The target is a YjbQ family protein from Chloroflexota.

Target sequence: MQISSAPAVAVQLRRLMLETREPIQFLDITDEVLDLVRDVGLRQGVVTIFSRHTTAAVCIQEDEPLLLEDLREFLQRSAPAHAHYRHNDFRVRTVHMHDDESPNGHAHCLQLMLGTSENVPVEHGELLLGTWQRIFVVELDGPRPAREVIIQAVGSAD

Starting minibinder sequence: RRRVRVILRGGGRIIIIDEPDAPDDDDDYYDGGDLLFDFYIDTDDDDELYQIAVASIRAARAARQ

Predicted starting complex, target first:
Amino acid sequence: MQISSAPAVAVQLRRLMLETREPIQFLDITDEVLDLVRDVGLRQGVVTIFSRHTTAAVCIQEDEPLLLEDLREFLQRSAPAHAHYRHNDFRVRTVHMHDDESPNGHAHCLQLMLGTSENVPVEHGELLLGTWQRIFVVELDGPRPAREVIIQAVGSAD
Amino acid sequence: RRRVRVILRGGGRIIIIDEPDAPDDDDDYYDGGDLLFDFYIDTDDDDELYQIAVASIRAARAARQ
Repeated sequence: MQISSAPAVAVQLRRLMLETREPIQFLDITDEVLDLVRDVGLRQGVVTIFSRHTTAAVCIQEDEPLLLEDLREFLQRSAPAHAHYRHNDFRVRTVHMHDDESPNGHAHCLQLMLGTSENVPVEHGELLLGTWQRIFVVELDGPRPAREVIIQAVGSAD
Repeated sequence: RRRVRVILRGGGRIIIIDEPDAPDDDDDYYDGGDLLFDFYIDTDDDDELYQIAVASIRAARAARQ
């Protein structure tokens, strides 16, 4: 067996654009990540999943319908949409104001708690998710016409 | 050039996959769900790409009745 000094690094990026239809919505994108790993032929490495929005998150959780209802209610309780948020005071706020902005301070708080990105390792050509783990984009300020999420594979391919 | 694919997933979800610097080649092995549209565009303008994405979602929904 011959050992080379350094393996070649494969990098492939895809941008997912997702319509969301509910104020809080879990969108399972595990298949899109699996497709990227397969299409690259990635053997060892990592896939990064990155939300490009401060009001949409990425998390890894179980895709069980009753659990997802529990999680939605937990998020709503943790940062209620109708609570007071200084970010929503449109009479005072001048920075990054947009003409069509709705009150979304709760969504920013939830996004901070859930996080912007996940990284999932790849070994022997397999994404190392556990049996019950699915990759979700979490809409926190929906509905939205096209949420942008980056998925990027980096590693060695054979 | 960017390759844009519009995919139908289970539960009626429409996903747009934008792949910058896509090779123009028949070896592309995408097998996740129904492929509704598959085309190339010559833009690096994010606003234009966003408008194309919104239009593609609307077209995909209209085609399904």

All structures and outcomes described here come from computation, and none has been measured in the laboratory.

## Design 1: D18W

Q: Binder Asp18, in strand 2, meets target Arg15 through a backbone hydrogen bond, packing and a salt bridge. What does D18W do?

A: The ranking hardly moves, and the parent sequence stays. Trp18 trades the salt bridge for contact with target Met17, while binder Leu49 loses its packing against both Arg15 and Met17. Gains and losses may cancel.

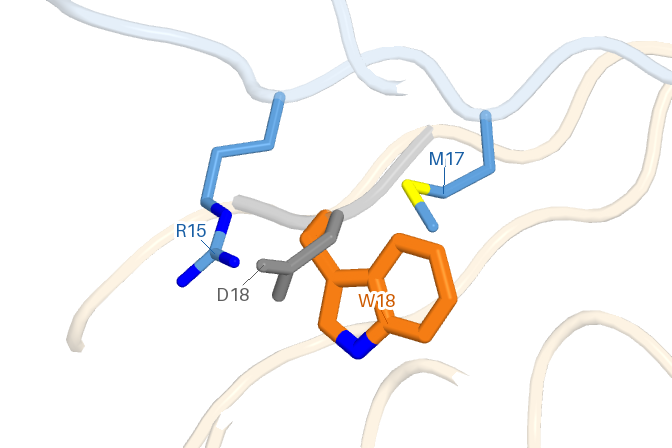
D18W beside target Arg15 and Met17, with the old side chain gray, the new one orange and target residues blue. Here and below, any dashes link polar atoms that lie close in one sampled model; the description keeps to bonds found in a majority of the models.

## Design 2: D31M

Q: Binder Asp31, in a loop, forms a salt bridge with target Arg38 but lies near the like-charged Asp35. How does D31M fare?

A: It is computed to be neutral and is not kept. Methionine rests against target Asp35, and removing the charge probably gives up an attraction along with a repulsion.

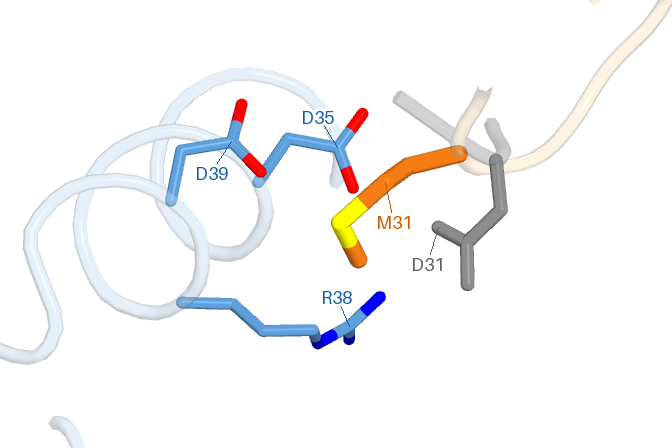
D31M with target Asp35, Arg38 and Asp39.

## Design 3: G12T

Q: Binder Gly12, in strand 2, has no consistent contact with the target. What follows from G12T?

A: The modelled interface improves greatly, and this design becomes the parent sequence. Thr12 packs against target Leu27. Binder Arg13 leaves the backbone of target Asp28 for a backbone hydrogen bond and a salt bridge with Glu19, while binder Ile15 loses contact with target Leu18 and Glu32. Threonine is beta-branched and favors strands far more than glycine does, so it may both supply packing and settle strand 2 into a new alignment along the target.

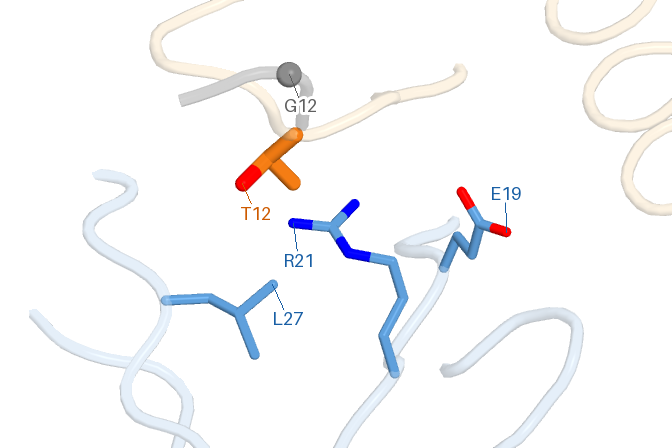
G12T with target Glu19, Arg21 and Leu27, the old binder overlaid on the new pose.

## Design 4: D25S

Q: Binder Asp25 sits in a loop without a lasting partner on the target. What is the effect of D25S?

A: The design ranks level with the parent sequence, which is retained. Ser25 only grazes target Asp39, probably too lightly to matter.

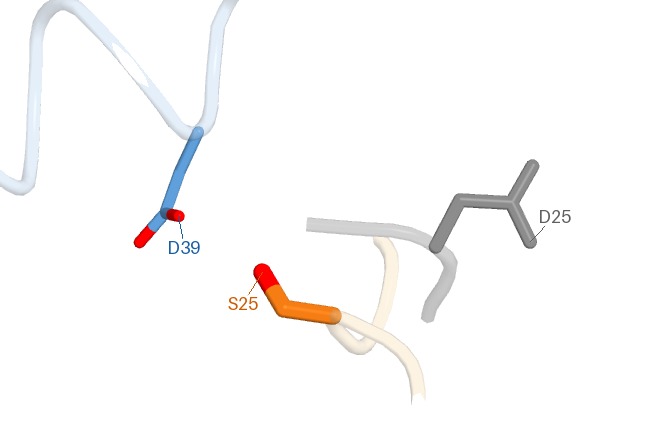
D25S near target Asp39.

## Design 5: R13I

Q: Binder Arg13, in strand 2, holds target Glu19 by a backbone hydrogen bond and a salt bridge, close to the positive Arg21. How does R13I compare?

A: It ranks higher and is carried forward. Ile13 only brushes target Met17, Leu18 and Glu19, but elsewhere binder Arg5 gains a salt bridge with target Asp35, and binder Arg9 and Tyr30 hydrogen-bond to the target's Asp28 backbone and Glu32, respectively. Relief of the repulsion from Arg21, together with isoleucine's preference for strands, may outweigh the lost bonds.

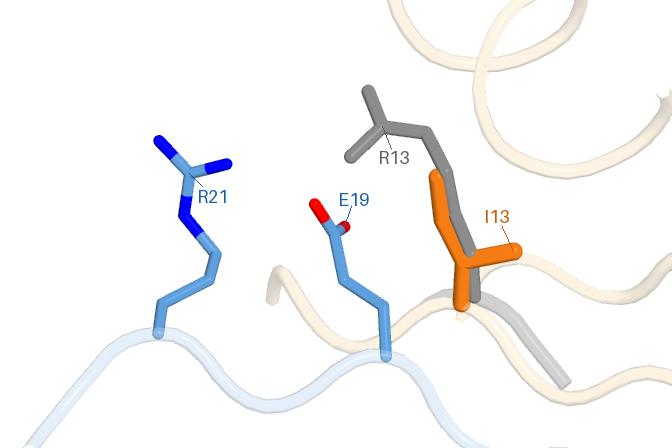
R13I with target Glu19 and Arg21.

## Design 6: P23Q

Q: Binder Pro23, in a loop, makes faint contact with target Gln12. What happens with P23Q?

A: Predicted binding is essentially unchanged, so the substitution is dropped. Gln23 finds no regular partner, which suggests that the proline's contact contributes little.

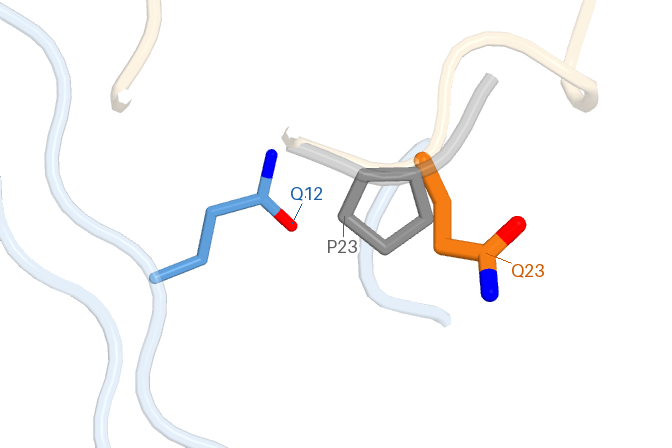
P23Q near target Gln12.

## Design 7: D25M

Q: Binder Asp25 now lies against target Asp39, a residue of the same charge. What does D25M do in this loop?

A: The model rates the two designs alike, and the parent sequence stands. Met25 makes no persistent target contact. As with serine, removing the charge brings no evident benefit, so the position seems peripheral.

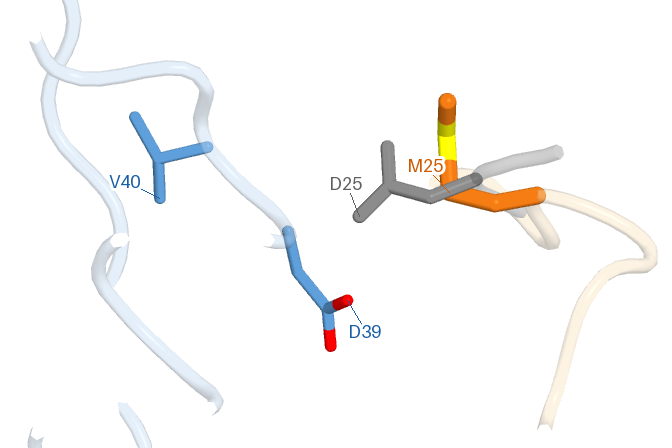
D25M with target Asp39 and Val40.

## Design 8: I15A

Q: Binder Ile15, in strand 2, now packs against target Met17 and shares a backbone hydrogen bond with it. How does I15A fare?

A: This design is expected to be a stronger binder and becomes the parent sequence. Ala15 keeps both interactions, and binder Ile13 gains a backbone hydrogen bond with target Glu19. In the binder's helix, Val54 reaches target Pro145 and Ile57 reaches Met17. The smaller side chain plausibly lets strand and helix close around Met17, outweighing the loss of binder Arg5's salt bridge with target Asp35.

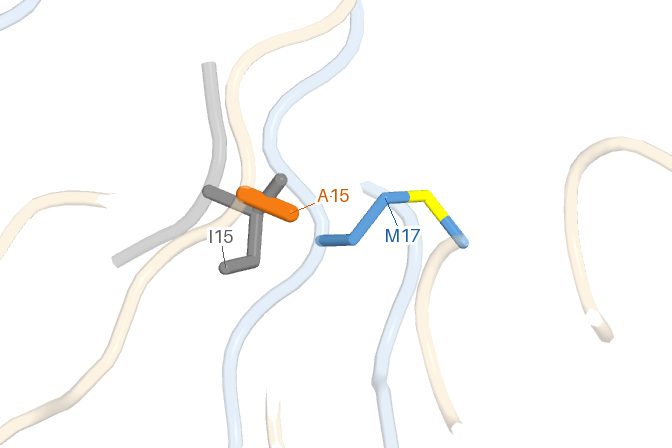
I15A beside target Met17.

## Design 9: D31A

Q: The binder's loop residue Asp31 still pairs with target Arg38, close to Asp35. What comes of D31A?

A: The modelled interface is about as good as before, and the substitution is set aside. Ala31 has no stable target contact, implying that the salt bridge offers little net benefit.

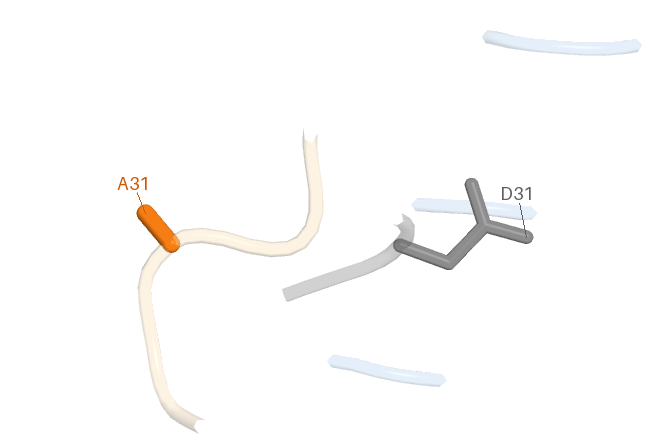
D31A, with the old binder overlaid on the new pose.

## Design 10: D31Q

Q: D31Q puts a neutral amide in place of the binder carboxylate next to target Arg38 and Asp35. How does it rank?

A: It ranks with the parent sequence and is not adopted. Gln31 skims the target's own Asp31, and binder Tyr50 gains packing against target Met17, apparently without much net effect.

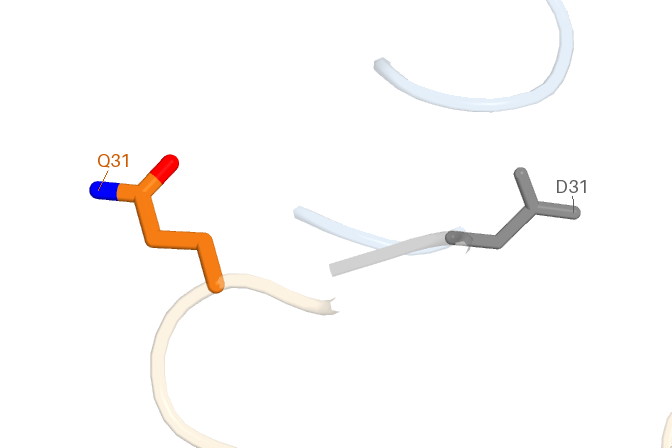
D31Q, with the old binder superimposed on the new pose.

## Design 11: D31P

Q: What if D31P replaces the same binder aspartate, the partner of target Arg38, with proline?

A: By the model, binding is about equally likely, and the parent sequence stays. Pro31 lightly touches target Asp31 and Asp35. The loop seems to tolerate a constrained backbone without profiting from it.

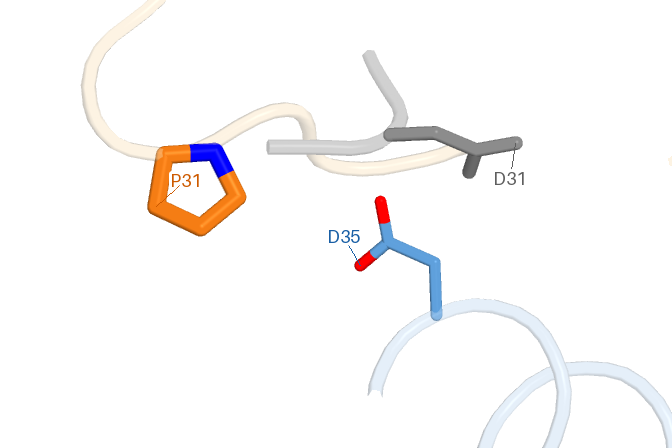
D31P near target Asp35, the old binder overlaid on the new pose.

## Design 12: D31T

Q: D31T exchanges the binder's charge near target Asp35 and Arg38 for a small, branched polar group. What results?

A: The computed effect is negligible, so aspartate remains. Thr31 makes only marginal contact with target Asp31, probably too little to anchor the loop.

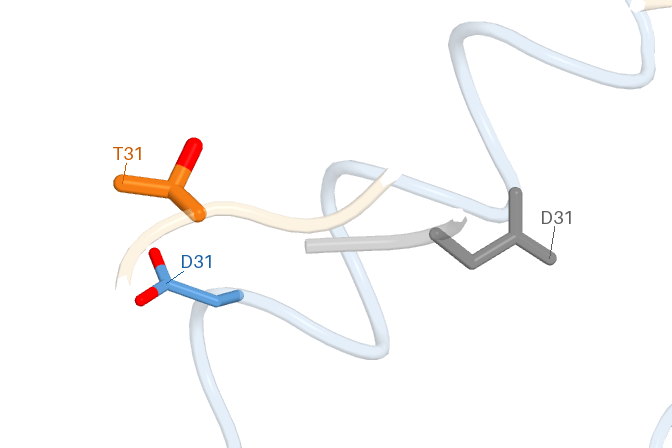
D31T near target Asp31, the old binder overlaid on the new pose.

## Design 13: D31Y

Q: D31Y swaps the binder aspartate that pairs with target Arg38 for an aromatic residue. How does the design respond?

A: Its ranking holds steady, and tyrosine is not kept. Tyr31 packs against Asp31 and Leu34 of the target. The contacts do not explain why this added packing earns nothing.

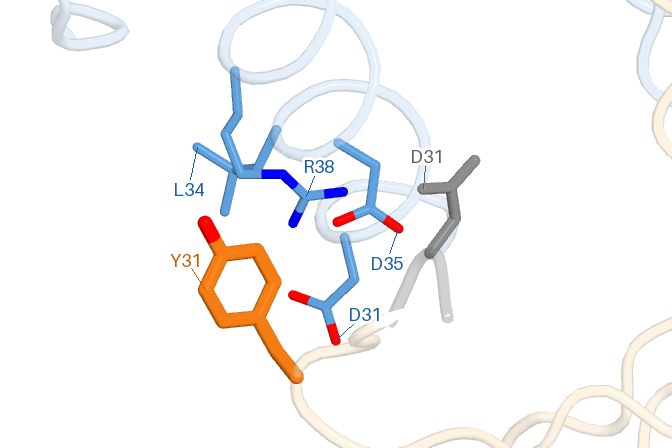
D31Y with target Asp31, Leu34, Asp35 and Arg38, the old binder overlaid on the new pose.

## Design 14: D31R

Q: D31R reverses the binder's charge beside target Asp35 and Arg38. What is the outcome?

A: No real change in affinity is predicted, and the parent sequence is retained. Arg31 lies against target Asp35 without forming a salt bridge, and binder Tyr50 picks up target Met17. Charge seems to matter little at this position.

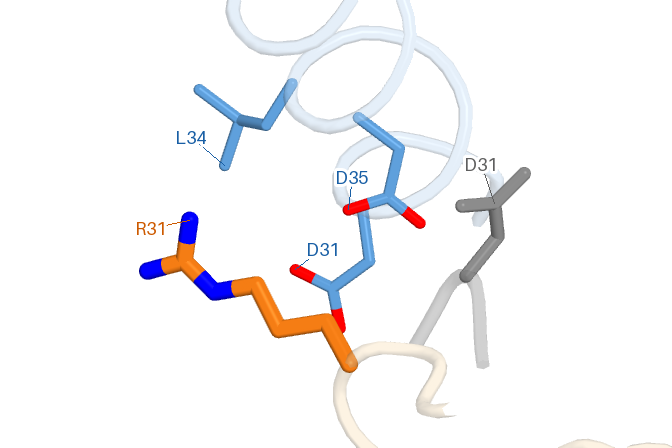
D31R with target Asp31, Leu34 and Asp35, the old binder overlaid on the new pose.

## Design 15: R9T

Q: Binder Arg9, in strand 1, packs against target Asp31 and Glu32 and forms salt bridges with both. What does R9T do?

A: The substitution is computed to be neutral and is not carried forward. Thr9 loses both bridges and just reaches target Glu32. The bridges may be worth little because water competes for surface charges.

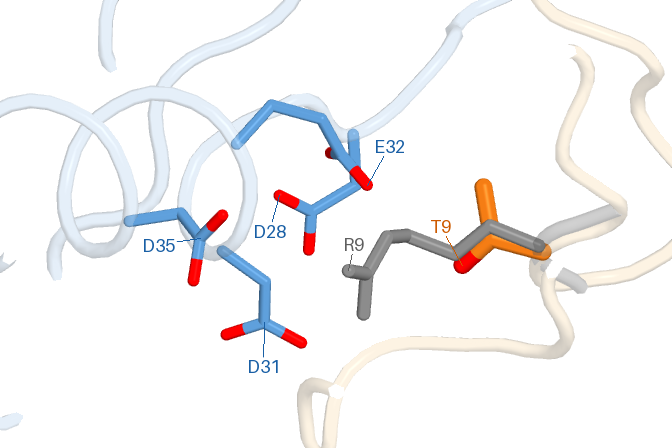
R9T with target Asp28, Asp31, Glu32 and Asp35.

## Design 16: D31H

Q: D31H introduces an imidazole ring where binder Asp31 faces target Asp35 and Arg38. How does it compare?

A: It ranks about even with the parent sequence, which stays. His31 rests against target Asp31, but like the other replacements here it appears to exchange one minor interaction for another.

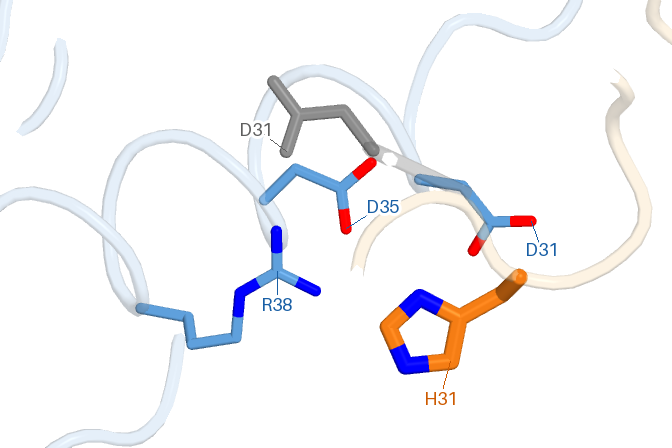
D31H with target Asp31, Asp35 and Arg38, the old binder overlaid on the new pose.

## What the predictions favor

The best design overall carries G12T/R13I/I15A and ranks far higher than the starting sequence.

Its sequence: RRRVRVILRGGTIIAIIDEPDAPDDDDDYYDGGDLLFDFYIDTDDDDELYQIAVASIRAARAARQ

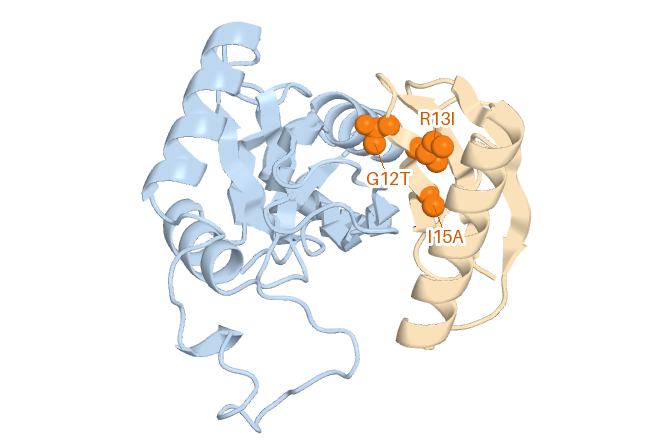
The whole complex, with the target pale blue, the binder pale orange and the G12T/R13I/I15A side chains as orange spheres.

The predictions favor a binder that pairs its strand with the target's, with backbone hydrogen bonds from binder Ile13, Ala15 and Ile17 to target Glu19, Met17 and Arg15, respectively. Along that binder strand, they prefer threonine to glycine at position 12, against target Leu27; isoleucine to arginine at 13; and a small alanine to isoleucine at 15, beside target Met17.

The binder's helix completes the modelled interface, although its residues are not varied here. Nonpolar Ala53 and Ile57 cover target Met17, Tyr50 and Val54 meet target Ala146 and Pro145, Asp46 pairs with target Arg15 and Arg52, and Arg61 pairs with target Glu19.

By the model, the features to avoid appear to be a flexible glycine in the pairing strand, a positive charge at position 13 near target Arg21, and excess bulk at position 15. The substitutions tried at binder positions 9, 18, 23, 25 and 31 make little predicted difference, even when they remove salt bridges.